Tuning a minibinder against an AraC/XylS-type protein

A phenylalanine stands out from one helix of the target, offering its aromatic ring to a binder. Aliphatic side chains lie to one side of it, and a lysine, a glutamine and a largely polar loop lie to the other. The target is an HTH araC/xylS-type domain-containing protein from Enterococcus ratti, and the binder is a helical miniprotein of 89 residues. All structures and binding effects here come from computation, not experiment.

Target sequence: MEEVLLIPAIFFLFNWDILRVEDICSVFHVSKSVLEKRFSEKFGIGVIAYYKSLKIKKAQQLLKNSNLQIREISQQMGFCNASQFAQVFKKHTGISPKEFRWLK

Starting binder: SNEDLENEKSVLLIDANDALEPIRGVMRVVKRQGLGSPKARRNLRSLEDLERRIKKLIKIVEKEGATKEAKKEFKSIMAGLSKTILAVQ

Structure prediction before any mutation:
């Protein structure tokens, strides 16, 4: 139960790689269903959805505070290409990464 | 290039600042579990040291940029956090 509260710190240590729920399950020695239940009870959303939201928040910081190309940000956030990144980013924020940077 | 150096500084500053909440989150877990045992108190002290080192690192990077030494220190702090999380669980 309480150990699920460590998961956000573990997400940070993944360095924005592709998250597999199985990896976290191995650390806590619990099944996928138990992990998802405990996580959603504490955080209100699924494990993967939460991690994706953190990726988008980090991407916003990079867009605002660096001159990294959209392609470079996409790669750092573990997306397979810039198009996928833009699609996910727009779904979460309402605008494209390019539009977000322009407005800032 | 100068732009590359500025990006490296910005990325390390973002990463270092982003480390503060994960460290504090683990501190809250340790406090919730109770500080009655020597192990729990050692884990809390380790986390306090990591937070102190991150705050110092941020100031160094703001002044000097993302030097080799700064990058190495950040990796060392992250390794320490990983070790402490394993000890806490």
């Amino acid at each position: 139960m309480e150990e699920v509260l460590l998961i956000p710190a573990i997400f940070f240590l993944f360095n924005w790689d592709i998250l597999r729920v199985e990896d976290i399950c191995s650390v806590f020695h619990v099944s996928k269903s138990v992990l998802e239940k405990r996580f959603s009870e504490k955080f209100g959303i699924g494990v993967i959805a939460y991690y994706k939201s953190l990726k988008i928040k980090k991407a916003q910081q990079l867009l605002k505070n660096s001159n990294l190309q959209i392609r470079e940000i996409s790669q750092q956030m573990g997306f397979c290409n810039a198009s996928q990144f833009a699609q996910v980013f727009k779904k979460h924020t309402g605008i494209s990464p390019k539009e977000f940077r322009w407005l800032k | 290039s100068n732009e590359d150096l500025e990006n490296e500084k910005s990325v390390l500053l973002i990463d270092a600042n982003d480390a503060l909440e994960p460290i504090r989150g683990v501190m809250r877990v340790v406090k919730r579990q109770g500080l009655g045992s020597p192990k729990a108190r050692r884990n809390l002290r380790s986390l306090e040291d990591l937070e102190r080192r991150i705050k110092k690192l941020i100031k160094i990077v703001e002044k000097e940029g993302a030097t080799k030494e700064a990058k190495k220190e950040f990796k060392s702090i992250m390794a320490g956090l990983s070790k402490t999380i394993l000890a806490v669980q």

The binder's first helix runs from the target loop around N67, past target K58 and the phenylalanine, F12, to target L5 and L6. Its third helix covers hydrophobic surface alongside. Each variant mutates the baseline, meaning the best binder so far, and is compared with it.

1. What does N7R/L81Y do, with larger side chains in the first and third helices? Prediction: affinity is far lower, and the starting design remains the baseline. Binder N7 hydrogen-bonds to the backbone of target N67, while binder L81 only grazes target L13. The variant cannot be placed reliably on the target, so its contacts offer no explanation.

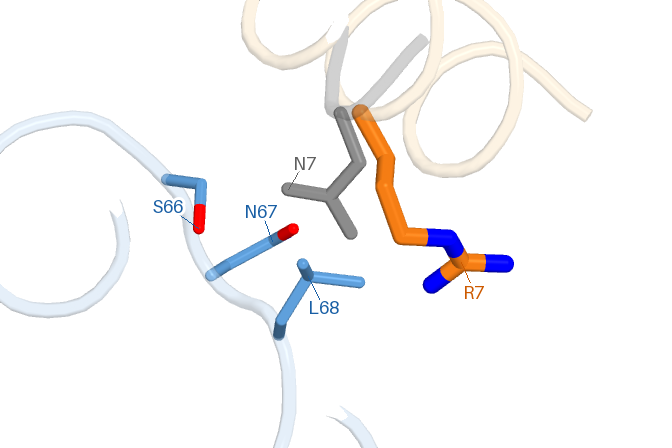
N7R beside target S66, N67 and L68, with the old side chain in gray, the new one in orange and target residues in blue. These views use one predicted model apiece and draw its polar contacts as dashes; the text follows the consensus of the predictions, so the two can differ.

2. How does M78K/Q89A fare, changing the third helix and the last residue? Prediction: affinity is higher, and this variant becomes the baseline. Like the methionine, K78 lies against target F12 and L13, plausibly through the hydrocarbon part of its side chain. Position 89 trades a hydrogen bond to the backbone of target V27 for contact with target F28. Elsewhere, binder D18 gains a salt bridge to target K58, and binder F74 and L81 settle against target F12. Either mutation could be responsible.

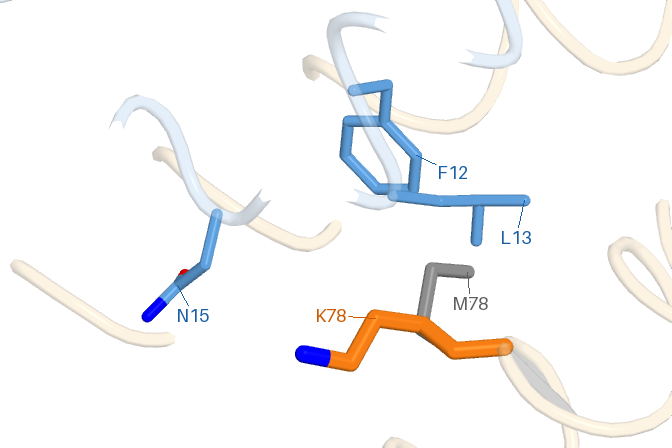
M78K with target F12, L13 and N15.

3. What follows from L81K/V88I, both in the third helix? Prediction: affinity falls far below the baseline's. Binder L81 rests on target F12 and L13, whereas K81 only skims target A9 and F12, and I88 keeps little of the valine's contact with target L6. The salt bridge from binder D18 disappears, binder F74 leaves target F12, and binder K78 leaves target L13. A charge at position 81 may suit this greasy patch poorly.

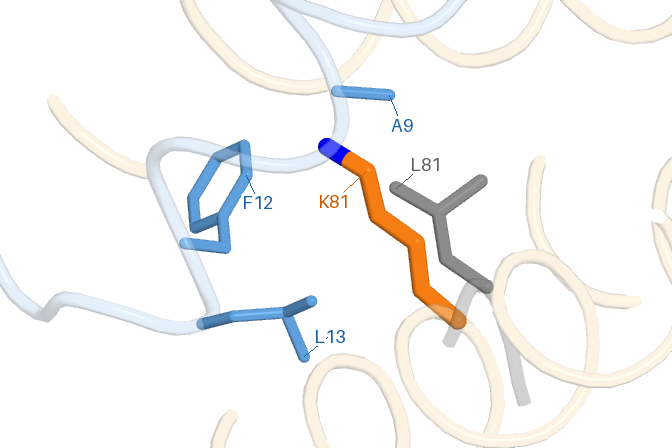
L81K near target A9, F12 and L13.

4. What about N7Y/L81M, which brings in an aromatic ring and a flexible hydrophobic chain? Prediction: much lower affinity. M81 preserves the leucine's contacts with target F12 and L13. Y7 still meets target L68 but loses the backbone hydrogen bond to target N67, and binder E3 also parts from that residue. The loop is therefore the likelier source of the loss.

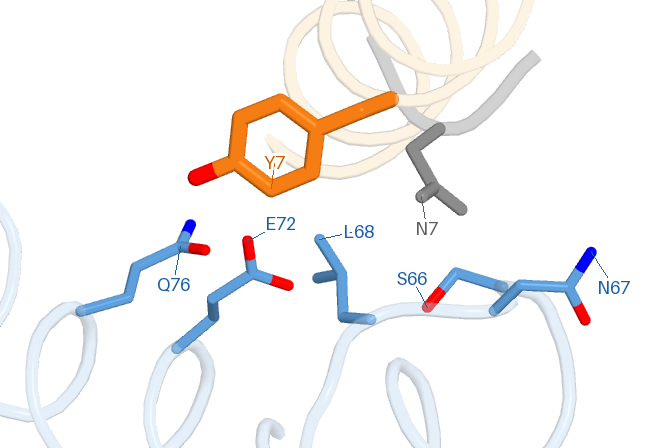
N7Y among target S66, N67, L68, E72 and Q76.

5. Where does D18N/G25T lead, removing a charge and replacing a glycine in the first helix? Prediction: affinity is far higher, and both mutations join the baseline. Position 18 gives up its salt bridge to target K58 and its contact with target F12, and hydrogen-bonds to target Q61 instead. T25 brushes target L5, where glycine had no lasting contact, and binder L81 eases away from target F12. A neutral amide, able to donate as well as accept hydrogen bonds, may fit here better than an acid, though the threonine could also contribute.

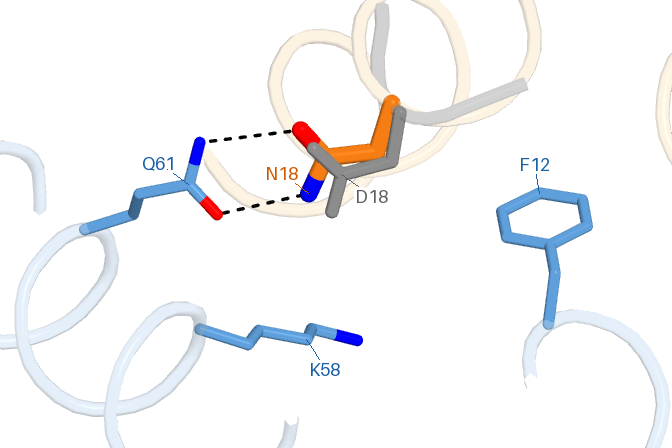
D18N with target F12, K58 and Q61.

6. How does the design respond to D15E/N18S, lengthening one first-helix side chain and shortening another? Prediction: its affinity is much lower. E15 retains the salt bridge to target K58. S18 loses the hydrogen bond to target Q61 and sits against target F12, as binder L81 now does. Serine may be too short to reach the glutamine, and the longer acid may carry a cost of its own.

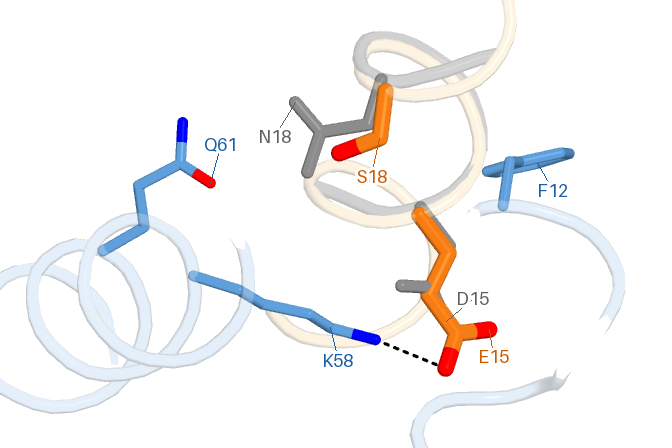
D15E and N18S beside target F12, K58 and Q61.

7. What happens with D15Q/V29Y, an amide and a ring in the first helix? Prediction: affinity ends up far lower. Q15 forfeits the salt bridge to target K58 and only grazes target F12 and N15. Y29 exchanges target L5 for target E2 and E3 while keeping target L6. Binder R32, Q33 and L81 gain contacts, while binder K78 loses target L13. The additions apparently cannot offset the missing charge pair or the ring's bulk.

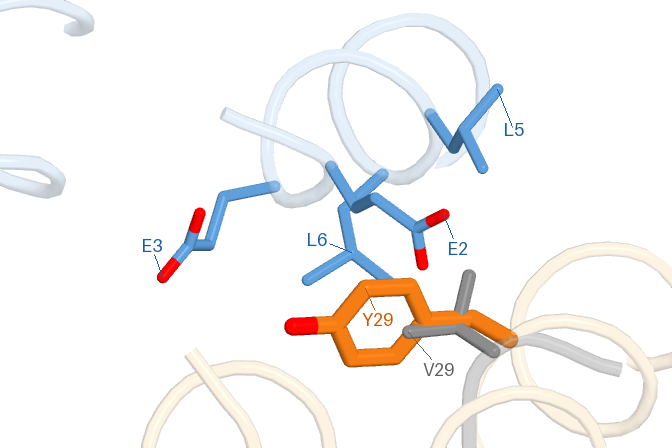
V29Y with target E2, E3, L5 and L6.

8. Which way does N7F/R32K move things, from opposite ends of the first helix? Prediction: toward much lower affinity. Phenylalanine's side chain cannot hydrogen-bond, and F7 keeps only target L68, with binder E3 again leaving target N67. K32 loses the arginine's faint contact with target E2 and L5. The resemblance to N7Y suggests that a ring is a poor substitute for the bond to the loop.

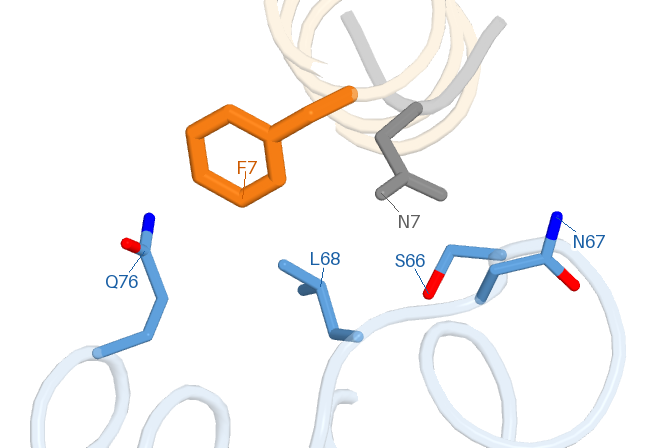
N7F near target S66, N67, L68 and Q76.

9. What comes of S82K/A89L, two larger side chains toward the binder's C terminus? Prediction: affinity is essentially unchanged, and the baseline stays. K82 lies against target L13, which serine hardly reached, and L89 adds target E3 and L6 to its contact with target F28. Touching more of the target does not necessarily raise predicted affinity.

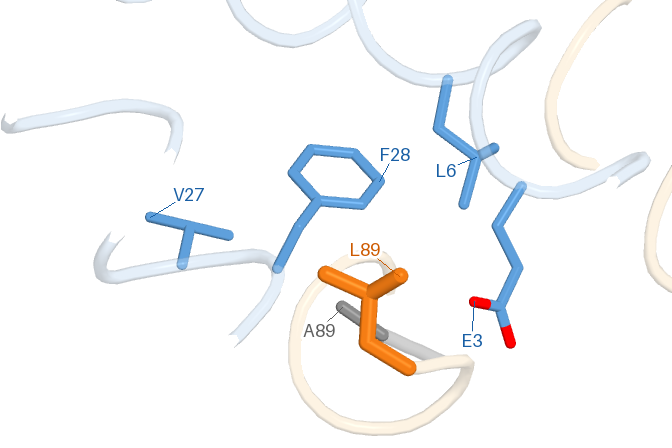
A89L with target E3, L6, V27 and F28.

10. How does E3Y/F74S compare, adding a ring to the first helix and removing one from the third? Prediction: affinity is lower. Binder E3 leans on target N67 and binder F74 on target F12, but neither replacement holds a lasting contact. Lost packing between the phenylalanines is a plausible cause, as is the change at the loop.

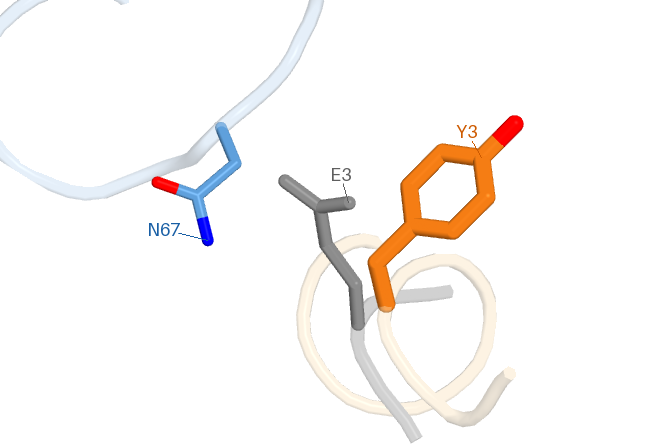
E3Y beside target N67.

11. What is the effect of P22Y/R32H, both in the first helix? Prediction: lower affinity than the baseline. Y22 keeps the proline's contacts with target A9 and F12 and adds target P8, while H32 settles on target E2. Binder N18 now meets target F12, but binder F74 loses it. The bulky tyrosine may disturb the packing around that ring.

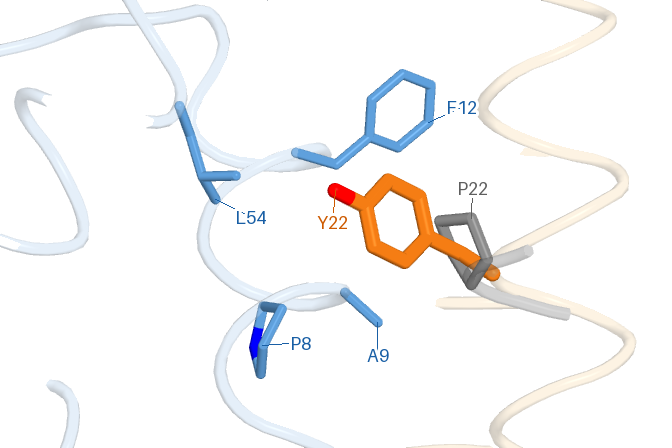
P22Y with target P8, A9, F12 and L54.

12. What if N7D/V29A adds a charge and trims a side chain in the first helix? Prediction: affinity comes out lower. D7 retains the asparagine's loop contacts, including the backbone hydrogen bond. A29 loses target L5 and scarcely reaches target L6. Reduced hydrophobic packing is the visible candidate, although a penalty for the new charge cannot be excluded.

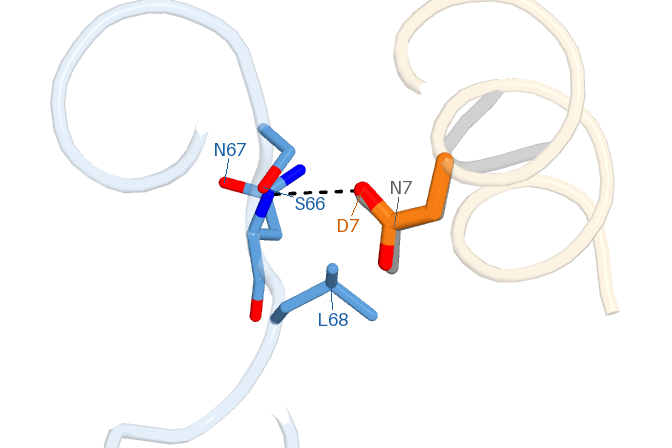
N7D beside target S66, N67 and L68.

13. How does V29I/R32H turn out, late in the first helix? Prediction: affinity is about level, so neither mutation is kept. I29 covers target L5 and L6 as valine does, and H32 loses the arginine's glancing contacts. Position 29 seems to accept either branched side chain, and binder R32 probably contributes little.

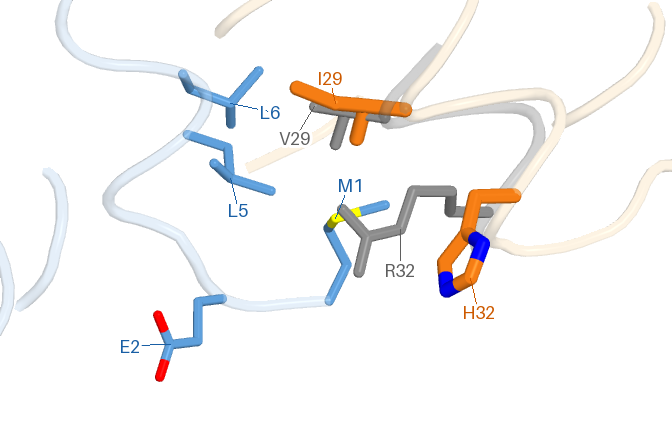
V29I and R32H near target M1, E2, L5 and L6.

14. What does N7A/A19I bring, shrinking one first-helix residue and enlarging another? Prediction: the variant has lower affinity. A7 touches target L68 but loses the bond to target N67, which binder E3 also leaves. Binder A19 nestles against target F12, whereas I19 merely brushes target L13. Binder F74 and K78 lose target F12 too, although binder N18 gains it. Both a looser hold on the loop and crowding near the ring may matter.

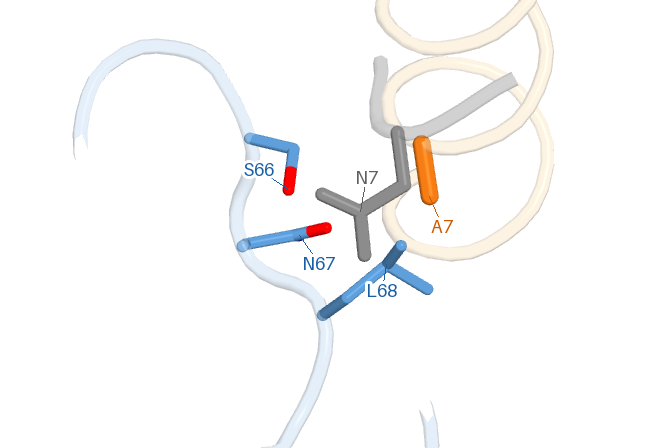
N7A with target S66, N67 and L68.

15. Where does N18D/K39E land, with acids in the first and second helices? Prediction: affinity is lower. D18 recovers its salt bridge to target K58 and, along with binder L81, its contact with target F12, but loses the hydrogen bond to target Q61. Position 39 has no persistent target contact in either form. This supports a preference for asparagine at 18, though the charge reversal at 39 could act indirectly.

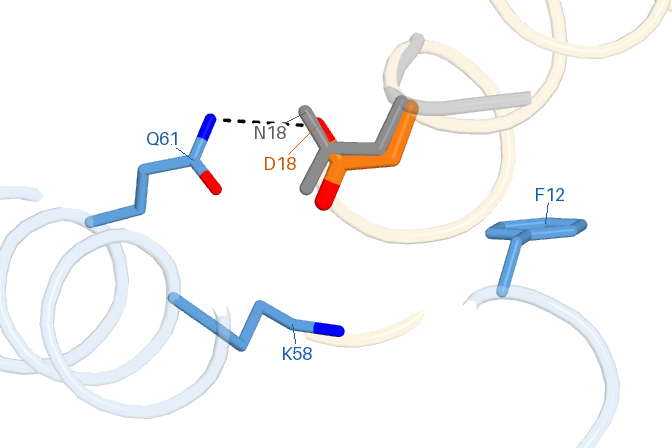
N18D beside target F12, K58 and Q61.

16. What results from E3Y/N18Q, a ring and a longer amide in the first helix? Prediction: affinity is far lower. This time Y3 stays against target N67 and hydrogen-bonds to its backbone. Q18 lies along target K58 without bonding to target Q61, and binder L81 returns to target F12. The extra methylene may misplace the amide, though the tyrosine's share is unresolved.

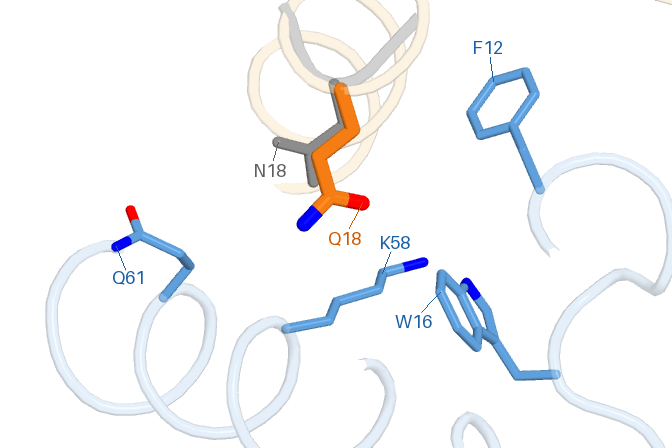
N18Q with target F12, W16, K58 and Q61.

The best design overall is variant 5, which carries D18N/G25T/M78K/Q89A. Its predicted affinity is far higher than the starting binder's, and its interface is modelled with confidence.

Final binder: SNEDLENEKSVLLIDANNALEPIRTVMRVVKRQGLGSPKARRNLRSLEDLERRIKKLIKIVEKEGATKEAKKEFKSIKAGLSKTILAVA

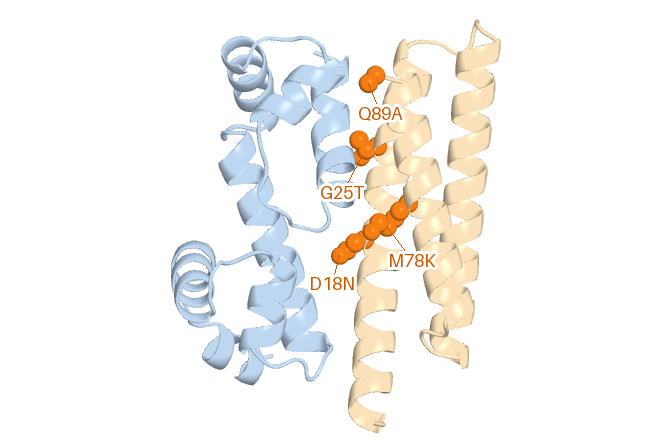
The whole final complex, with the target in pale blue, the binder in pale orange and the side chains changed from the start as orange spheres.

The predictions favor precisely sized polar side chains facing the target's polar region. Binder N7 bonds to the backbone of target N67, with binder E3 alongside, binder D15 pairs with target K58, and binder N18 bonds to target Q61. Binder S10 bonds to the backbone of target N65, and binder I14 rests on target K58, Q61 and L62, though neither is varied here.

Around target F12, they favor compact binder residues at A19 and P22, an aromatic F74 and a long chain such as K78, which also hydrogen-bonds to target N15 in the final model. Leucine remains the choice at binder position 81. Valine or isoleucine at 29 covers target L5 and L6, while binder V26, I85, L86, V88 and A89 complete the hydrophobic face.

Because the mutations come in pairs, these preferences are inferences. They argue against bulky residues or alanine at binder position 7, removing the acid at 15, replacing the asparagine at 18, enlarging 19 or 22, alanine or tyrosine at 29, losing the ring at 74 and placing a charge at 81.